# Substitutions at the interface of an antibody Fv with RatA

The target is RatA, the ribosome-associated toxin of the bacterial RatAB toxin-antitoxin module. The antibody Fv is modelled against a site that combines an acidic turn at the end of a strand, a neighbouring loop bearing proline and tyrosine, and adjacent helical surface.

Target sequence: MTEIHRSAQVPYGAAQMYALVTDVASYPQFLPWCDNVEVLQESDAEVQARVSLAVGKLHQHFTTRNRLQPYDSVVMELVEGPFKHLTGFWKFQPLDAGCHVSLDMRFEFKNTLTRLALGGPFNKFANTLMDAFIQRAHDMYG

Starting Fv: VH: QVQLVQSGAEVKKPGASVKVSCKAFGYTFTDYLIHWVRQAPGQGLEWVGWIFPGDGSTRYAQKFQGRVTMTRDTSISTAYMELSRLRSDDTAVYYCARLLSLRHLFFGSWGQGTMVTVSS VL: DIQMTQSPSSVSASVGDRVTIACQASQYISKALNWYQQRPGKAPQLLIYAASTLQSGVPSRFSGSGSGTDFTLTINSLQPEDFATYYCQQSGDAIFTFGGGTKLEIK

Folding the sequences together gives this model.
């Protein structure tokens, strides 16, 4: 079980940061190794998406269901993919000037072969998510 | 087809309260915000707030804080907006509306409107 | 709350004229700006979303531009059906504020 815990204070509003995280169709524009996102379902309560990652010659996809609390939080759960377990939790807490954004992520691959093949690349992808979203926020809102 | 059907016109005296209903059809009611927007006669559109029917959470425009309460009944797919301590300048058509989608943040579906007249 | 300032409040024009309507946000909203047309007694109808994207079925004489805080709706070669009230609306936060409107009247 791998756990990622990241947080940051940003000068952008909680609703602005929430909108970046929930706009999964834009992920390929700024997330490293994300080459495609297919939106399967979208509402104010939920986004279900198939995310495709490409690292060198390795291509892999996984499908998540993201349960939304409008402008407050996002709970990501695995629907299908090379994981035994995958969960994520985004929280957007308003501050007087900007917001405090946090990400908690936990994952475990289905088996040893999958972990050896995908573990390094995916662990790097997961650890860079917060930085990528902060940079996207600077590009969009700064 | 998304359809929002509102309750009928109301005539109220200053100081009273009014409760307007909005019944949703053609989609899963708990999955989408319901927004409320009003328009005084001859005036512009004014956003009042939203309710998320999934859990009942709300956000109100600052102007209406303390006077507006939004609720819902998920068993009949109906949202409500209640405005208290009515004044003559609350006379308006009150609309419920829904955004098209998470990625298309514009009001794509509107109720027919409910005229609320506040007069002594 | 983000304030939306729309100008002019009214404009008189003739069929065939070009009209420009401005909208200014009190803070940065990127391209999260929509334009609506409202005819008397009717609910507003979407013309443009995301500052410049025309809604399906909207004539190409309508165009939108801008980003950040300053936005413009342009109507080229006015038609009789274009005489209505126009509203901008921001969607850059959880509060969905409107501009004050611009009434376009026949000269």
């Amino acid at each position: 079980m791998t756990e990622i815990h990241r947080s940051a204070q940003v000068p952008y509003g909680a609703a602005q940061m929430y909108a970046l995280v929930t706009d999964v169709a834009s992920y390929p524009q700024f997330l490293p190794w994300c080459d495609n996102v297919e939106v399967l379902q979208e509402s104010d309560a939920e986004v279900q998406a198939r995310v495709s990652l490409a690292v060198g010659k390795l291509h892999q996809h996984f499908t998540t269901r993201n349960r939304l609390q409008p402008y407050d939080s996002v709970v990501m759960e695995l629907v299908e993919g090379p994981f035994k377990h995958l969960t994520g939790f985004w929280k957007f807490q308003p501050l007087d000037a900007g917001c405090h954004v946090s990400l908690d992520m936990r994952f475990e691959f289905k088996n040893t072969l999958t972990r050896l093949a995908l573990g390094g690349p995916f662990n790097k992808f997961a650890n860079t998510l917060m930085d990528a979203f902060i940079q996207r926020a600077h590009d969009m809102y700064g | 087809q998304v359809q929002l059907v509102q309750s009928g016109a109301e005539v109220k005296k200053p100081g009273a309260s009014v409760k307007v209903s909005c019944k949703a059809f053609g989609y899963t009611f708990t999955d989408y915000l319901i927004h409320w927007v009003r328009q005084a006669p001859g005036q512009g559109l004014e956003w009042v707030g939203w309710i998320f029917p999934g859990d009942g959470s709300t956000r109100y425009a600052q102007k209406f804080q303390g006077r507006v309460t939004m609720t819902r009944d998920t068993s009949i797919s109906t949202a409500y907006m209640e405005l208290s301590r009515l004044r003559s300048d609350d006379t308006a058509v009150y609309y419920c509306a829904r955004l098209l989608s998470l990625r298309h943040l514009f009001f794509g579906s509107w109720g027919q409107g409910t005229m609320v007249t506040v007069s002594s | 709350d983000i304030q939306m300032t729309q100008s002019p409040s009214s404009v008189s024009a003739s069929v065939g004229d070009r009209v420009t309507i401005a909208c200014q946000a009190s803070q940065y909203i990127s391209k999260a700006l929509n334009w609506y047309q409202q005819r008397p007694g009717k609910a507003p109808q979407l013309l443009i979303y995301a500052a410049s994207t025309l809604q399906s079925g909207v004539p190409s004489r309508f165009s939108g531009s801008g980003s950040g805080t300053d936005f413009t709706l342009t109507i080229n070669s006015l038609q009789p059906e274009d005489f209505a009230t126009y509203y901008c609306q921001q969607s850059g936060d959880a509060i969905f504020t409107f501009g004050g409107g611009t009434k376009l009247e026949i000269k």

All structures and binding effects described here are computed, and however reasonable they look, none has been measured. Numbering runs sequentially along each chain and follows no antibody scheme. Binder residues are marked heavy-chain or light-chain, and their contact partners belong to the target. Each mutant is made from the incumbent, the best design so far, and compared with it.

## CDR-H1, CDR-H2 and the light-chain flank

Heavy-chain L33F is predicted to bind far more weakly than the starting design. The original leucine, in CDR-H1, rests against target Asp44 and Pro70, and its backbone hydrogen-bonds to Asp44. The mutant cannot be placed reliably on the target, so its contacts are unknown. One possible explanation is that the rigid ring does not fit the space that leucine occupies.

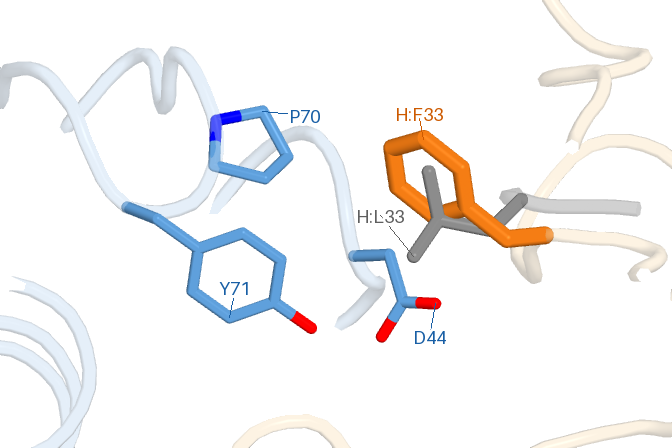
Heavy-chain L33F, with the old side chain in gray, the new one in orange, and target Asp44, Pro70 and Tyr71 in blue. In every panel, a dashed line is a polar contact in that particular model; the text follows the consensus of the predictions, so the two can differ.

The heavy-chain double mutant D31E and F52Y scores below the incumbent. Glutamate retains the backbone hydrogen bonds to target Asp44 and Ala45 and adds contact with Ser43. Tyrosine still meets Ala45 and Pro70 but gives up phenylalanine's contact with Asp44, while heavy-chain Arg103 stops packing against Glu42. Either substitution could be responsible for the decline.

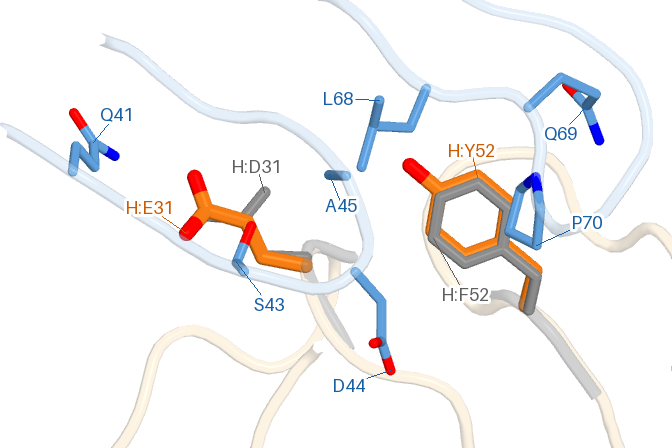
Heavy-chain D31E and F52Y beside target Ser43, Asp44, Ala45 and Pro70.

With light-chain Y28E, predicted binding is weaker. The tyrosine lies against target Met140, whereas glutamate only grazes Tyr141. Trading an aromatic surface for a carboxylate probably sacrifices useful nonpolar contact, and a new salt bridge from heavy-chain Arg103 to target Asp23 does not make up the difference.

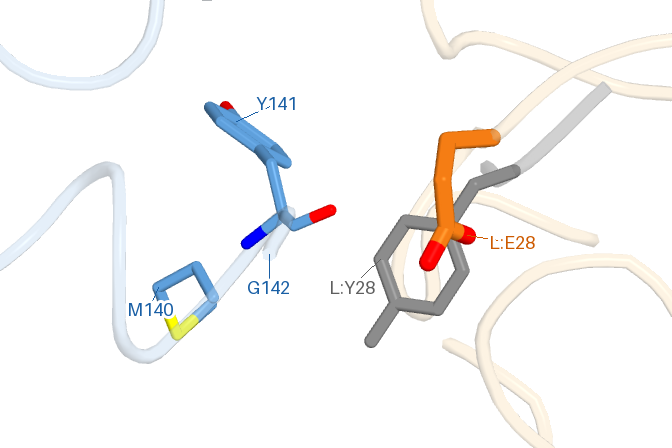
Light-chain Y28E near target Met140, Tyr141 and Gly142.

Heavy-chain F52T is predicted to destabilize the complex. Phenylalanine spans target Asp44, Ala45 and Pro70, but threonine makes only marginal contact with Pro70, which suggests that it is too short to cover the turn. Heavy-chain Arg103 also loses its packing against Glu42 and gains a salt bridge to Asp23.

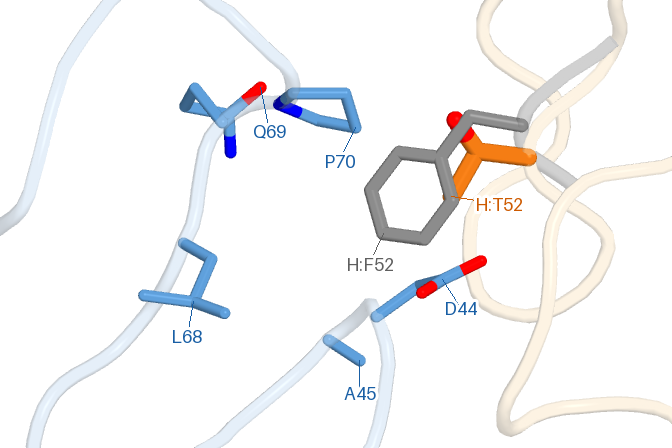
Heavy-chain F52T with target Asp44, Ala45 and Pro70.

The light-chain Q55H mutant is a poorer predicted binder. Neither glutamine nor histidine makes a persistent target contact from this CDR-L2 position, so the contacts do not explain the result. The starting design remains the incumbent.

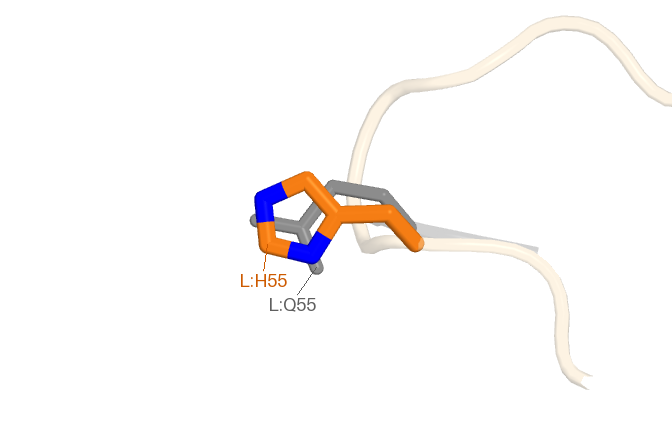
Light-chain Q55H, with the old binder superimposed on the new pose and no target residue near enough to draw.

## CDR-H3 and the loops facing target Asp44 and Tyr71

Heavy-chain L99R is predicted to bind more tightly and becomes the incumbent. Leucine has no lasting contact with the target, while arginine forms a salt bridge with Asp44 and a hydrogen bond to Tyr71. Its long side chain and positively charged tip appear well suited to reaching both polar partners.

The surrounding contacts change too. Heavy-chain Leu33 gains contact with Tyr71, heavy-chain Leu105 meets Ala19, and heavy-chain Arg103 pairs with Asp23. In exchange, heavy-chain Asp31 loses its backbone bond to Ala45, and heavy-chain Tyr32 and Phe52 lose contact with Ser43 and Pro70, respectively.

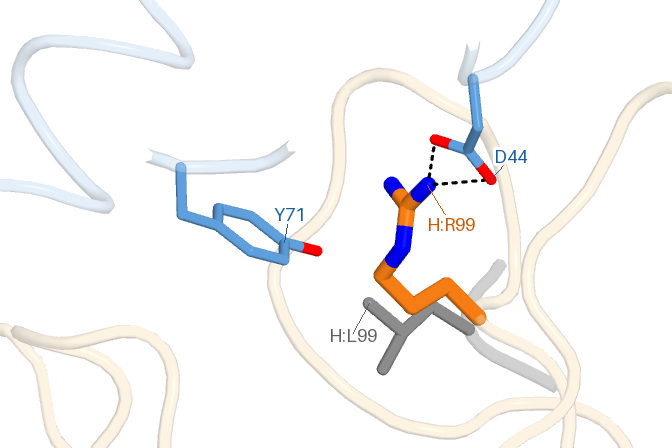
Heavy-chain L99R with target Asp44 and Tyr71, the old binder overlaid on the new pose.

Heavy-chain D31G scores far below this new incumbent. Glycine preserves the backbone hydrogen bond to target Asp44 but loses aspartate's packing against Ser43. Contacts of heavy-chain Trp50 with Pro70 and light-chain Gln27 with Asp96 also disappear. Removing the side chain may both reduce packing and make CDR-H1 more flexible.

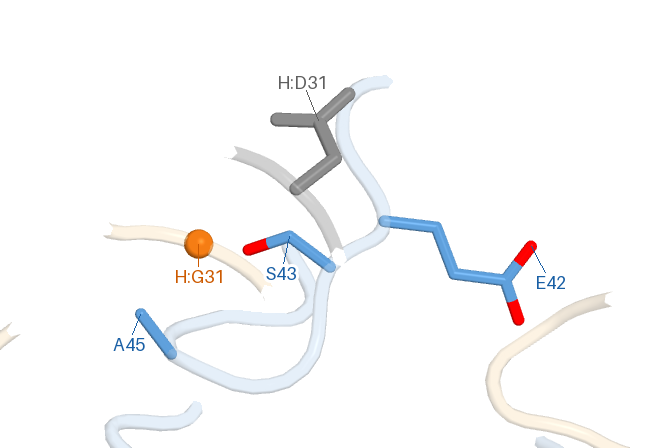
Heavy-chain D31G alongside target Glu42, Ser43 and Ala45.

For light-chain F96Y, predicted binding is much weaker. Both rings lie against target Tyr71, and tyrosine adds a hydrogen bond to it, while light-chain Gln27 loses its packing against Asp96. These changes do not readily account for so large a decline. The hydroxyl may cost more to strip of water than its new bond returns.

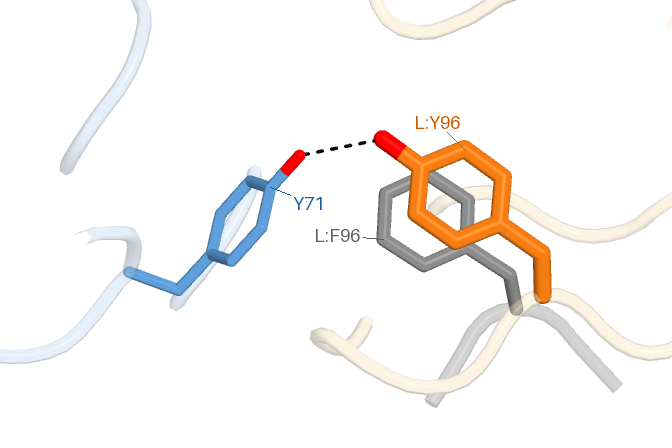
Light-chain F96Y next to target Tyr71.

Together, heavy-chain F52L and L100P are predicted to stabilize the complex, and both are carried forward with L99R. Leucine covers target Asp44 and Ala45 as phenylalanine does, and neither residue at heavy-chain position 100 holds a target contact. Light-chain Gln27 loses its packing against Asp96 here as well, so that loss need not signal a poorer design. The contacts leave the gain unexplained. Proline might restrain CDR-H3 in a useful shape, but neither substitution is tested alone.

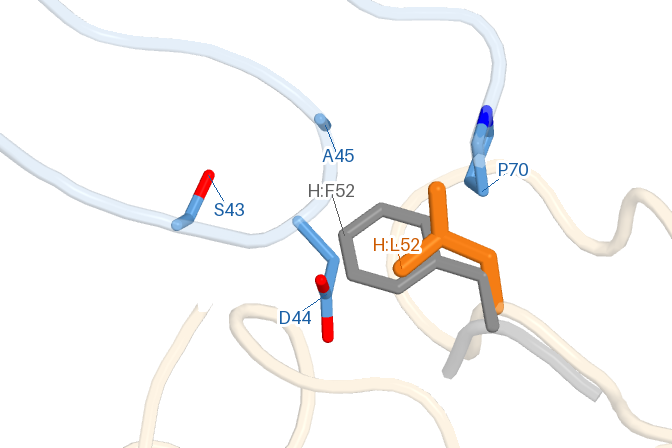
Heavy-chain F52L with target Ser43, Asp44, Ala45 and Pro70.

## Along the target turn from Glu42 to Ala45

Combining heavy-chain D31G with light-chain S91G gives a poorer predicted binder. Heavy-chain Gly31 again keeps the backbone bond to target Asp44 and loses Ser43, while light-chain position 91 only brushes Ala15 and Gln16 with either residue. Heavy-chain Tyr32 gains contact with Ser43 and a hydrogen bond to the Glu42 backbone, but heavy-chain Leu105 loses Ala19. The direction agrees with D31G alone, although the contribution of S91G is unresolved.

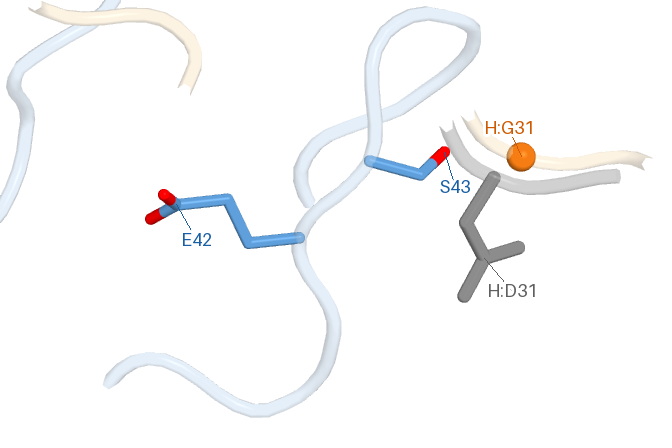
Heavy-chain D31G near target Glu42 and Ser43.

The mutant carrying heavy-chain L52F and L102P is predicted to bind more weakly. The restored phenylalanine keeps the same partners, target Asp44 and Ala45. Heavy-chain Leu102 lies across Glu42, Ser43, Asp44 and Leu68, and proline exchanges the Asp44 contact for one with Thr22. Heavy-chain Tyr32 and Ser101 gain contacts along the turn, to no net benefit. A further proline could distort CDR-H3, but the reversion may matter as much.

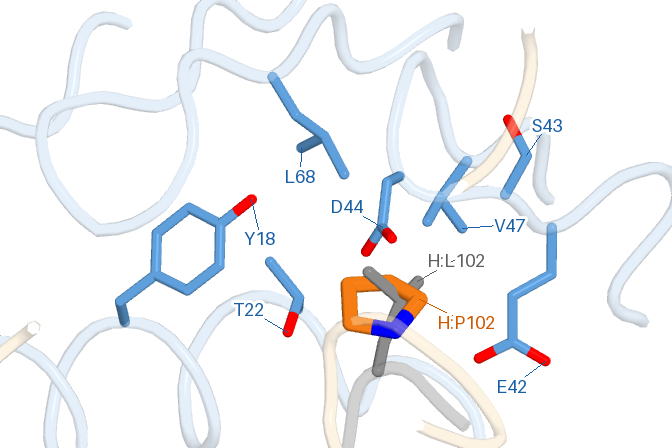
Heavy-chain L102P among target Thr22, Glu42, Ser43, Asp44 and Leu68.

Heavy-chain D31Y leaves predicted binding essentially unchanged, and the incumbent stays. Like aspartate, tyrosine rests against target Ser43 and bonds through its backbone to Asp44. Set beside the glycine mutants, this suggests that the position benefits from having a side chain but does not require a negative charge.

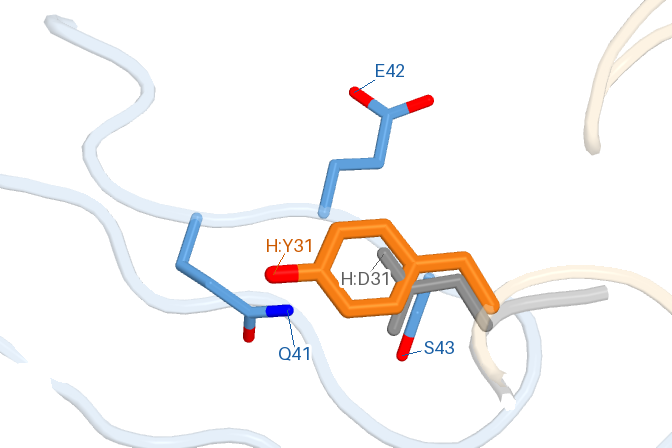
Heavy-chain D31Y beside target Gln41, Glu42 and Ser43.

The paired heavy-chain substitutions L52F and R99L score far below the incumbent. Phenylalanine maintains contact with target Asp44 and Ala45. Leucine, however, loses arginine's salt bridge to Asp44 and hydrogen bond to Tyr71, and scarcely reaches the latter. Heavy-chain Tyr32 gains contact with Asp44, and heavy-chain Leu102 loses Ser43. Because L99R is favorable on its own, its reversal probably contributes, though the two effects cannot be separated here.

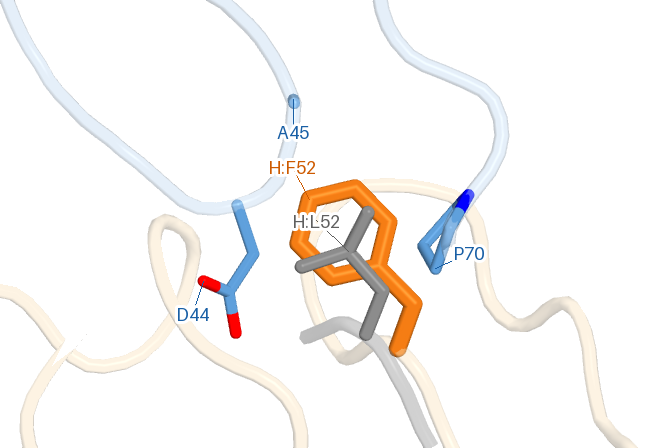
Heavy-chain L52F facing target Asp44, Ala45 and Pro70.

## CDR-H3, CDR-L3 and the adjoining target helix

Heavy-chain L105Y is predicted to destabilize the complex. Leucine sits against Ala15, Gln16 and Ala19 on a target helix, whereas tyrosine retains only a glancing contact with Ala19. The binding pose shifts: heavy-chain Asp31 and Tyr32 gain contacts at the acidic turn, heavy-chain Leu33 loses Tyr71, and heavy-chain Leu102 loses Ser43 and Asp44. This alanine-rich surface seems to suit an aliphatic side chain better than a larger ring with a polar tip.

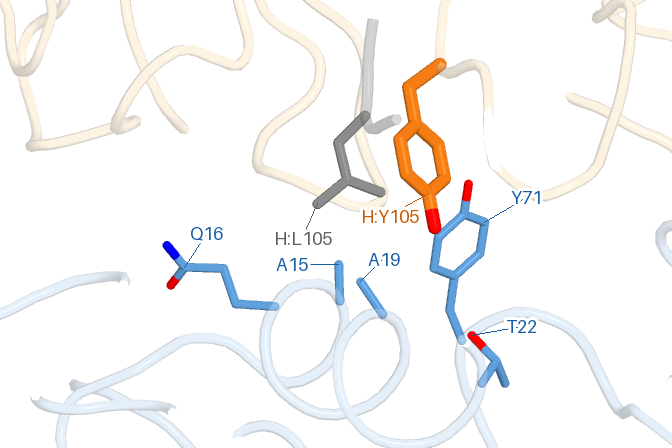
Heavy-chain L105Y with target Ala15, Gln16, Ala19, Thr22 and Tyr71.

Heavy-chain L102V with light-chain I95P scores about level with the incumbent and is not retained. The shorter valine keeps target Glu42, Ser43 and Asp44 but no longer reaches Leu68. Light-chain position 95 has no consistent contact before or after. Light-chain Gln27 and Phe96 gain packing against Asp96 and Ala15, respectively, while heavy-chain Leu33 and light-chain Ala94 lose Tyr71. The gains and losses may roughly cancel.

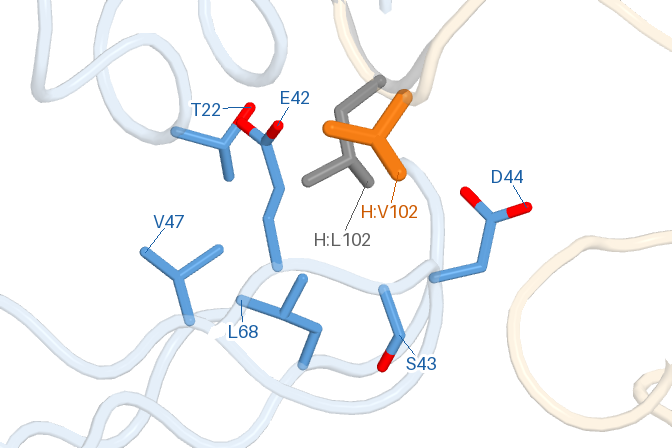
Heavy-chain L102V near target Glu42, Ser43, Asp44 and Leu68.

Light-chain A94T is a comparable predicted binder and does not replace the incumbent. Alanine and threonine both contact target Tyr71, so there appears to be room for a slightly larger, polar side chain, with no evident advantage.

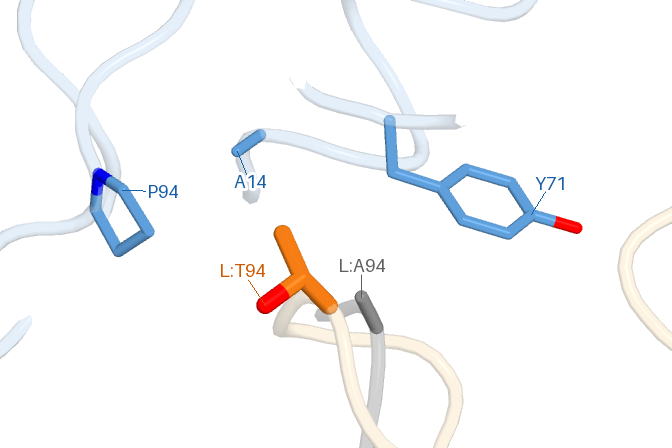
Light-chain A94T with target Ala14, Tyr71 and Pro94.

Light-chain F96W is predicted to bind about as tightly as the incumbent, which is kept. Tryptophan preserves phenylalanine's contact with target Tyr71, although heavy-chain Leu33 loses its own. Tolerance of this larger ring suggests that the F96Y penalty stems from the hydroxyl more than from bulk.

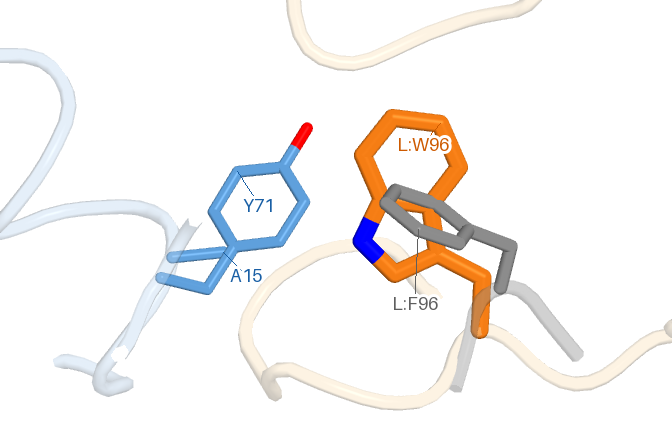
Light-chain F96W beside target Ala15 and Tyr71.

## The interface as a whole

The best design overall carries heavy-chain F52L, L99R and L100P with an unchanged light chain. Its predicted binding is far stronger than that of the starting Fv, and its interface is modelled with confidence.

Final Fv: VH: QVQLVQSGAEVKKPGASVKVSCKAFGYTFTDYLIHWVRQAPGQGLEWVGWILPGDGSTRYAQKFQGRVTMTRDTSISTAYMELSRLRSDDTAVYYCARRPSLRHLFFGSWGQGTMVTVSS VL: DIQMTQSPSSVSASVGDRVTIACQASQYISKALNWYQQRPGKAPQLLIYAASTLQSGVPSRFSGSGSGTDFTLTINSLQPEDFATYYCQQSGDAIFTFGGGTKLEIK

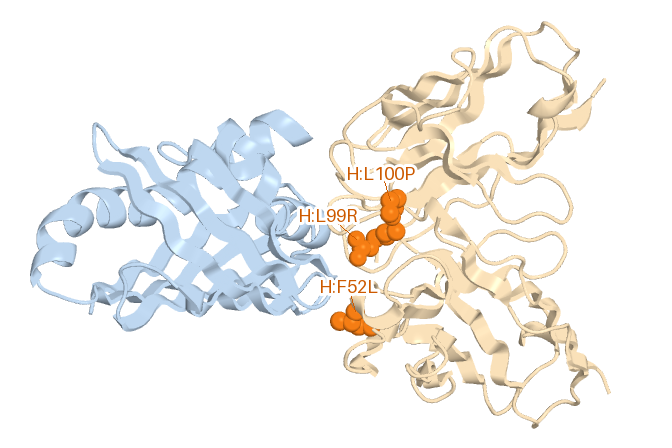
The final complex, with the target in pale blue, the binder in pale orange and the side chains that differ from the start as orange spheres.

The predictions favor a binder that surrounds target Asp44 and Tyr71, with arginine at heavy-chain position 99 linking the two. Around it they favor medium-sized aliphatic side chains: heavy-chain Leu33 against Asp44, Pro70 and Tyr71, heavy-chain Leu52 and Leu102 along the acidic turn, and heavy-chain Leu105 on the helix. Heavy-chain Leu52 and Pro100 are supported as a pair. Heavy-chain position 31 accepts aspartate or tyrosine against Ser43.

On the light chain, the predictions favor phenylalanine or tryptophan at position 96 and alanine or threonine at position 94, both facing target Tyr71. They also prefer tyrosine to glutamate at light-chain position 28, which meets Pro11 in the final model.

The substitutions to avoid most, by prediction, are heavy-chain L33F and D31G and light-chain F96Y, followed by heavy-chain F52T and L105Y and light-chain Y28E and Q55H.